Sequence changes in a minibinder for a plant lipid-transfer protein

The target is putative non-specific lipid-transfer protein 14 from Petrosaviidae.

Target sequence: MSCMKEATHASIDCTTVLSLISGCSNFVEFGDPEPLLGTPCCDGVTNMYKVASDSIENRRSTCNCMMGFITMYNPNATAVARLPGLCGVSLGFTIDPATACDT

Starting binder, 90 residues: PSVEELVDAFRRERSDHSLIYFMAVKLALREELKALGVGEEYFRRLLRILRREFENLEGAIERGGSEEEIEEAYRRFISRYREERAAAAQ

Predicted complex (target, then binder):
């Protein structure tokens, strides 16, 4: 039995989530330059917001993907936390290691 | 995997997962420089230099560049990486 066949009801893949924000690589690592609306970075963040807004399951999966990203790769956590606000979206959760993704 | 292996894979796959690949490069570089006894300041300086070289490769792939354009960007990254690694090893 493959988990892929249940994907129609299942959470999103973290590789997909993180690929959405590939345009933000400089900012999430170094904290500069701050992204601008209309750039690939903020377009990707907007798409991440749309994915997270699609369902409670997607929100939790997106949240978990971002928490795992921070834990595994140790980016500039302050920069990552500021990213939704800089791009004009609200994900419904805070992006930092202490975030509980069940709420 | 090593820094060179990761960048080679990113190039060959023409991957659109550039953030994941660059962050993996960061982890590999940190391990390599730690083994050489290199400090945090040099690591962060080198990481920023290599980020710029990685952007050239990333951009060539995103533009749908020719094989030659992508290979040139790849060779530039590897050349700069090897130069800095050699300098760090003293």
């Amino acid at each position: 039995m493959s988990c892929m066949k249940e994907a129609t009801h299942a959470s999103i893949d973290c590789t997909t989530v993180l690929s959405l924000i590939s345009g933000c690589s400089n900012f999430v690592e170094f904290g500069d330059p701050e992204p601008l609306l209309g750039t690939p970075c903020c377009d990707g963040v907007t798409n991440m917001y749309k994915v997270a807004s699609d369902s409670i399951e997607n929100r939790r999966s997106t949240c978990n993907c971002m928490m795992g990203f921070i834990t595994m790769y140790n980016p500039n956590a302050t920069a990552v936390a500021r990213l939704p606000g800089l791009c004009g979206v609200s994900l419904g959760f805070t992006i930092d290691p202490a975030t509980a993704c069940d709420t | 995997p090593s820094v060179e292996e990761l960048v080679d894979a990113f190039r060959r796959e023409r991957s659109d997962h550039s953030l994941i690949y660059f962050m993996a490069v960061k982890l590999a570089l940190r391990e390599e420089l730690k083994a050489l006894g290199v400090g945090e300041e040099y690591f962060r300086r080198l990481l920023r230099i290599l980020r710029r070289e990685f952007e050239n490769l990333e951009g060539a792939i995103e533009r749908g560049g020719s094989e030659e354009e992508i290979e040139e960007a790849y060779r530039r990254f590897i050349s700069r990486y090897r130069e800095e690694r050699a300098a760090a090893a003293q």

Every structure here is computed, and the effect of each swap is inferred from the modelled interface rather than measured.

1. Binder Asp16 grazes target Ser19 and Ser22, and binder Glu58 grazes that same Ser22. How should D16I with E58D compare with the starting design, our first incumbent? Prediction: Binding is likely much impaired. Ile16 still only brushes the serines, Asp58 has no steady partner, and binder Arg44 gains a salt bridge to target Glu29. These modest changes do not explain the drop.

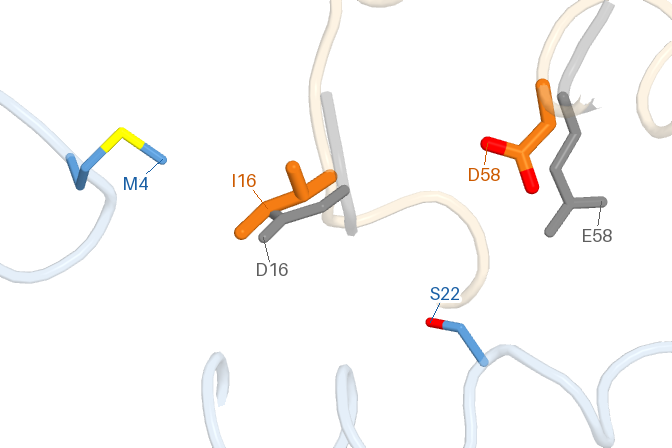
D16I and E58D near target Met4 and Ser22, with old side chains gray, new ones orange and target residues blue. The close-ups each come from a single predicted structure, whose polar contacts are dashed; some don't hold up in repeat predictions, and the text doesn't count them.

2. Binder Leu19, in helix 2, packs against target Ile21, Ser22, Ser25 and Phe69, with a backbone hydrogen bond to Ser22. What would L19H do alongside D16Y, at the lightly touching loop position? Prediction: Probably weaken binding greatly. The model cannot place the binder with confidence. A polar histidine may suit the oily Ile21 and Phe69 poorly, though the tyrosine could also contribute.

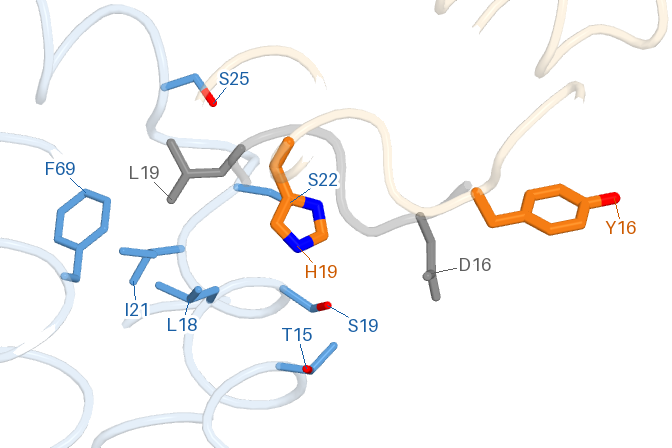
L19H and D16Y near target Ile21, Ser22, Ser25 and Phe69.

3. The binder's loop residue His17 rests on target Thr15 and hydrogen-bonds to Ser19, while its Arg51, in helix 3, lies against target Phe30. Are H17N and R51V good or bad for binding? Prediction: Good, and both enter the incumbent. Asn17 hydrogen-bonds to the Thr15 backbone and packs on Ser19; Val51 meets target Asn26 and Phe30. Binder Ser18 gains a backbone hydrogen bond to target Ser22, and binder Phe22 and Arg44 engage target Glu29. Binder Met23 loses target Pro75, and binder Glu55 loses its bond to Asn26. Compact, nonpolar valine may suit the Phe30 ring, but either swap could drive the gain.

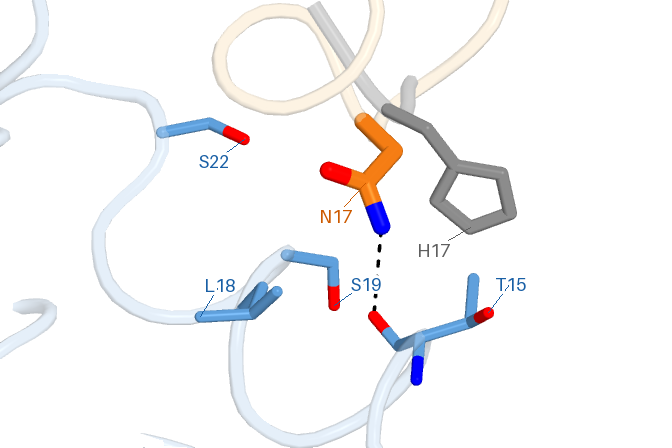
H17N near target Thr15, Leu18, Ser19 and Ser22.

4. Binder Asn17 now holds target Thr15 and Ser19, and binder Leu19 still covers target Ile21 and Phe69. Does N17T with L19Q favor binding? Prediction: The pair strongly disfavors it. No reliable pose emerges. Glutamine puts an amide against nonpolar groups, a plausible cost that cannot be separated from the loop swap.

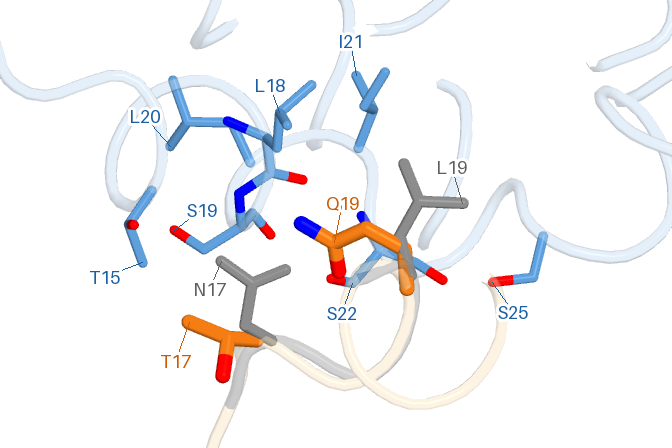
L19Q and N17T, overlaid on the earlier pose, near target Thr15, Ser19 and Ile21.

5. Binder Lys26, in helix 2, forms a salt bridge with target Glu29 and hydrogen-bonds to the backbone of Tyr73 and Asn74. Binder Arg48, in helix 3, lies on target Phe30 and pairs with Asp32. How do K26E and R48S alter the interaction? Prediction: It is greatly diminished. The binder's placement becomes uncertain, perhaps because both positive charges vanish and a negative one would face Glu29.

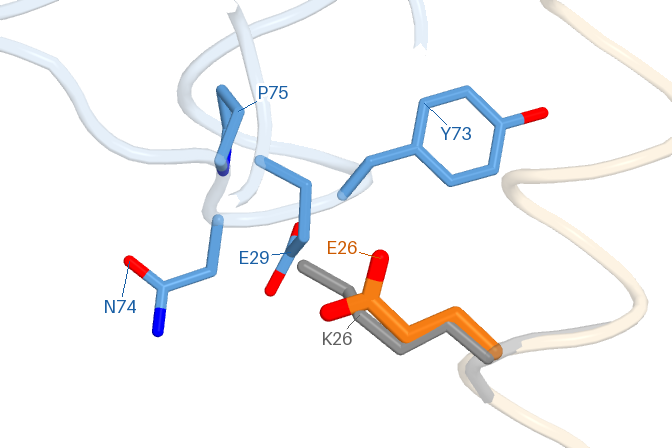
K26E, overlaid on the earlier pose, near target Glu29, Tyr73 and Asn74.

6. Binder Leu19 and Met23 share target Phe69, and Met23 also touches target Tyr73. Would binding be better or worse after L19D and M23E? Prediction: Far worse, with no dependable docking. Burying acidic groups against these aromatic rings would probably mean stripping away their water for little return.

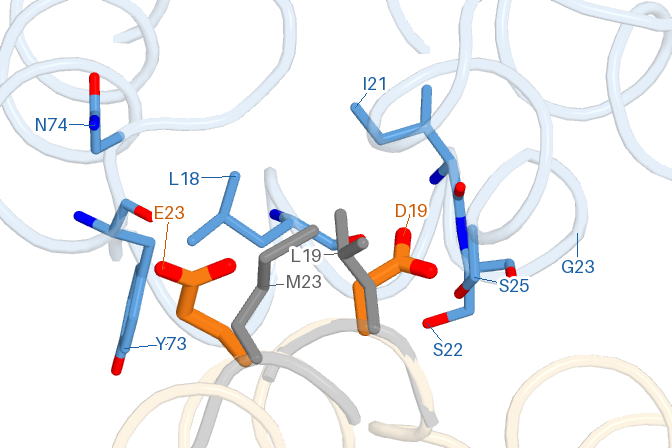
L19D and M23E, overlaid on the earlier pose, near target Ile21, Ser22 and Tyr73.

7. Binder Lys26 and Arg48 pair with target Glu29 and Asp32, respectively. What is expected of K26R with R48L? Prediction: Binding is likely much poorer than the incumbent's. The model settles on no trustworthy arrangement. Arginine keeps the charge but may not fit lysine's site, while leucine cannot form the Asp32 salt bridge.

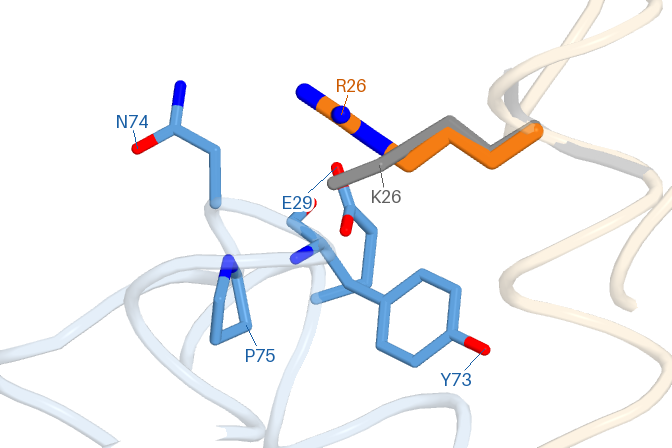
K26R, overlaid on the earlier pose, near target Glu29, Tyr73 and Asn74.

8. Binder Leu19 meets target Ser22 through both packing and a backbone bond, and binder Arg48 spans target Phe30 and Asp32. What might L19P and R48Y do to binding strength? Prediction: Probably reduce it sharply. The pose is unresolved. Proline lacks a backbone hydrogen to donate and may distort the helix, and tyrosine offers Asp32 no positive charge.

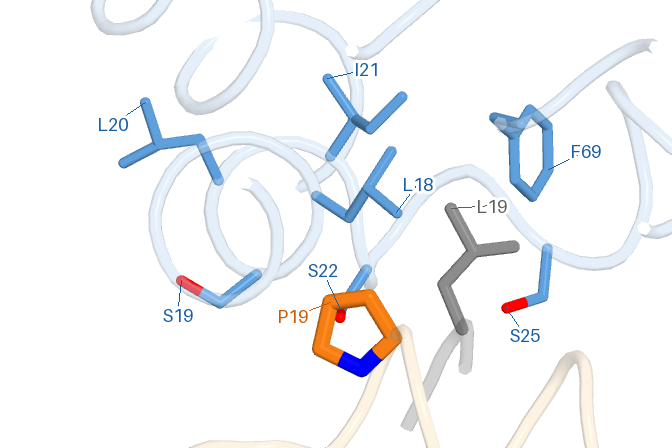
L19P, overlaid on the earlier pose, near target Ile21, Ser22 and Phe69.

9. Binder Phe22, in helix 2, leans on target Glu29, while binder Glu55, in helix 3, only skims target Asn26. Good or bad: F22I with E55D? Prediction: Very bad for binding. No convincing complex forms. Isoleucine may lack the ring's broad surface, and aspartate has less reach and suits helices less well.

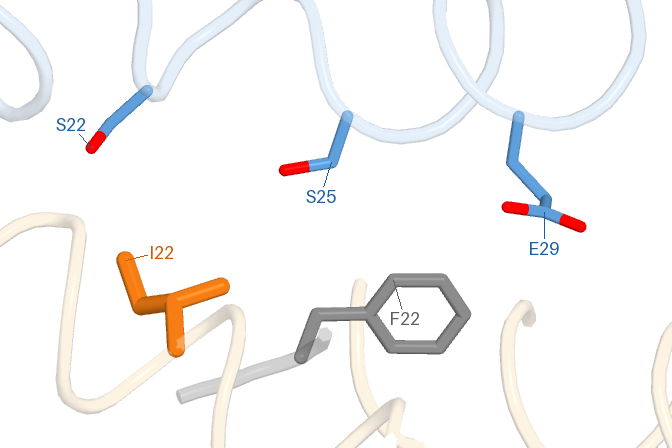
F22I, overlaid on the earlier pose, near target Ser22, Ser25 and Glu29.

10. In the binder's helix 2, Ala24 hardly reaches target Tyr73, whereas Leu27 packs against it. Does A24E with L27R favor or disfavor binding? Prediction: It favors binding, and both swaps are kept. Glu24 packs on Tyr73 and hydrogen-bonds to it, Arg27 has no lasting target contact, and binder Phe22 adds target Ser25. Glutamate's length and polar tip plausibly suit tyrosine, though this round does not isolate its effect.

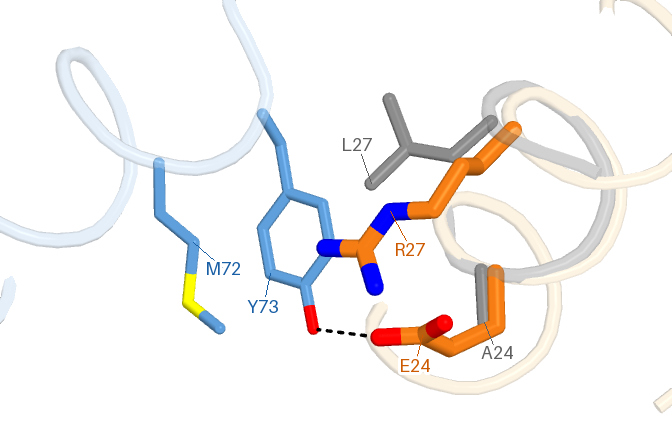
A24E and L27R near target Met72 and Tyr73.

11. Binder Lys26 links target Glu29 with the Tyr73 and Asn74 backbone, and binder Val51 now sits against target Ser25, Asn26 and Phe30. How do K26M and V51T change the interaction? Prediction: It is severely weakened, leaving the pose in doubt. The shapes are similar, so chemistry may be responsible: methionine lacks the charged amine, and threonine brings a hydroxyl toward Phe30.

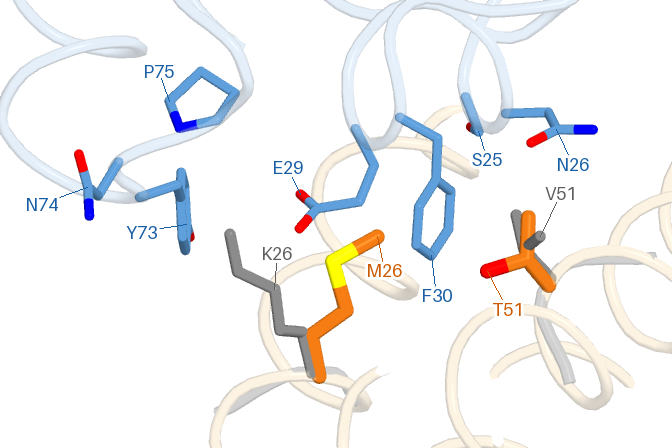
K26M and V51T, overlaid on the earlier pose, near target Asn26, Glu29, Phe30 and Tyr73.

12. Binder Asp16 now makes a backbone hydrogen bond to target Ser22, and binder Ile20, in helix 2, rests on target Thr15 and Leu18. Better or worse after D16T and I20V? Prediction: Neither; binding should be similar, and the incumbent stays. Thr16 keeps the bond, Val20 touches target Leu18 and Tyr73, and binder Asn17 loses its packing on target Ser19. Preserving the backbone bond and a branched nonpolar side chain may be enough.

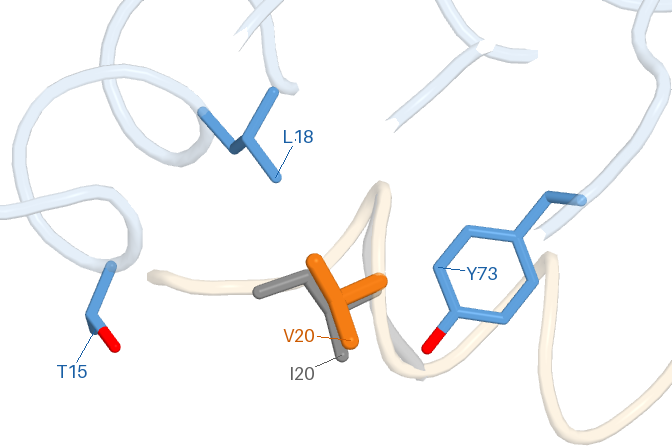
I20V near target Thr15, Leu18 and Tyr73.

13. Binder Leu19 fits against target Ile21 and Phe69, and binder Lys26 pairs with target Glu29. How should L19N with K26E compare with the incumbent? Prediction: Binding is likely far weaker. The model finds no credible placement, consistent with lost nonpolar packing, charge repulsion or both.

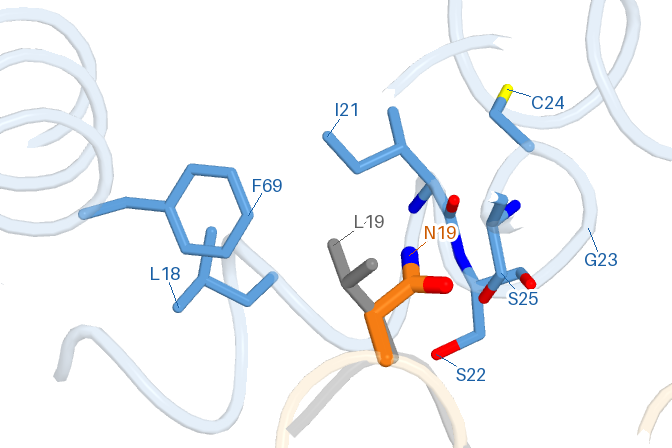
L19N, overlaid on the earlier pose, near target Ile21, Ser22, Ser25 and Phe69.

14. Binder Phe22 covers target Ser25 and Glu29, while binder Leu47, in helix 3, touches target Glu29 and Phe30. What would F22Y and L47H do? Prediction: Probably weaken binding a great deal. The docking is uncertain. Each swap adds polarity where close nonpolar packing may be needed.

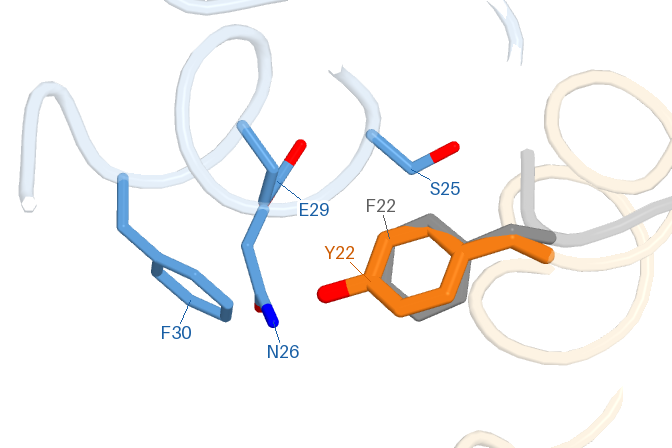
F22Y near target Ser25, Asn26, Glu29 and Phe30.

15. Binder Asn17 packs on target Ser19, and binder Glu58, in helix 3, brushes target Ser22 and Gly23. Are N17Y and E58L good or bad? Prediction: Very bad for binding. Tyr17 touches target Thr15 and Ser19, Leu58 packs on Ser22, and binder Glu55 bonds to the target's Ser25 backbone. However, binder Leu19 loses both its packing and its backbone bond to Ser22, so the new contacts may displace more valuable ones.

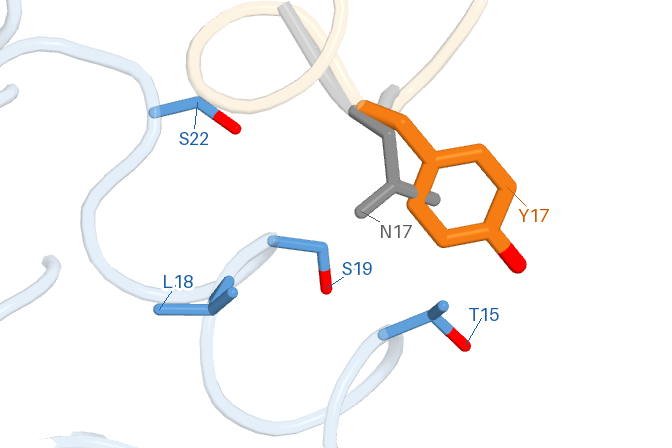
N17Y near target Thr15, Leu18, Ser19 and Ser22.

16. Binder Leu47 lies against target Glu29 and Phe30, and in the incumbent, binder Glu55 hydrogen-bonds to the target's Asn26 backbone. Does L47M with E55L favor binding? Prediction: It heavily disfavors binding. No pose is secure. Leucine's side chain cannot make that bond, and flexible methionine may pack less snugly.

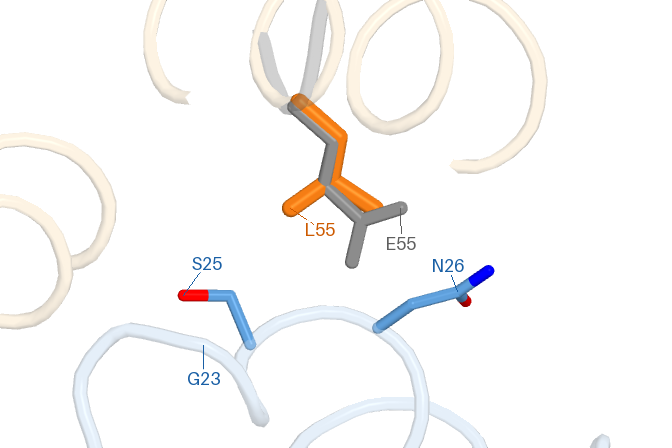
E55L, overlaid on the earlier pose, near target Gly23, Ser25 and Asn26.

The best design comes from round 10 and carries H17N, A24E, L27R and R51V. Its interface is modelled with confidence, and it is predicted to bind far better than the start.

Final binder: PSVEELVDAFRRERSDNSLIYFMEVKRALREELKALGVGEEYFRRLLRILVREFENLEGAIERGGSEEEIEEAYRRFISRYREERAAAAQ

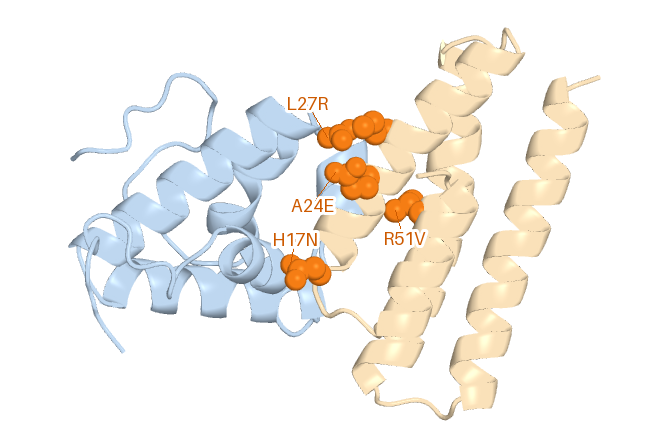
The final complex, with the target pale blue, the binder pale orange and side chains that differ from the start as orange spheres.

What does this target want? Because the swaps all come in pairs, preferences at single positions remain inferences. The predictions favor nonpolar binder residues along the interface: Leu19 and Met23 around target Phe69, isoleucine or valine at 20 against target Leu18, Phe22 over target Ser25 and Glu29, and Leu47 and Val51 against target Phe30.

They also favor complementary polar groups: binder Lys26 and Arg44 for target Glu29, Arg48 for target Asp32, Glu24 for target Tyr73 and Glu55 for the target's Asn26 backbone. Modest polar residues suit binder positions 16 to 18, near target Ser19 and Ser22. The predictions argue against polar residues or proline at binder position 19, replacing Lys26 or Arg48, and added contacts that pull Leu19 away from target Ser22.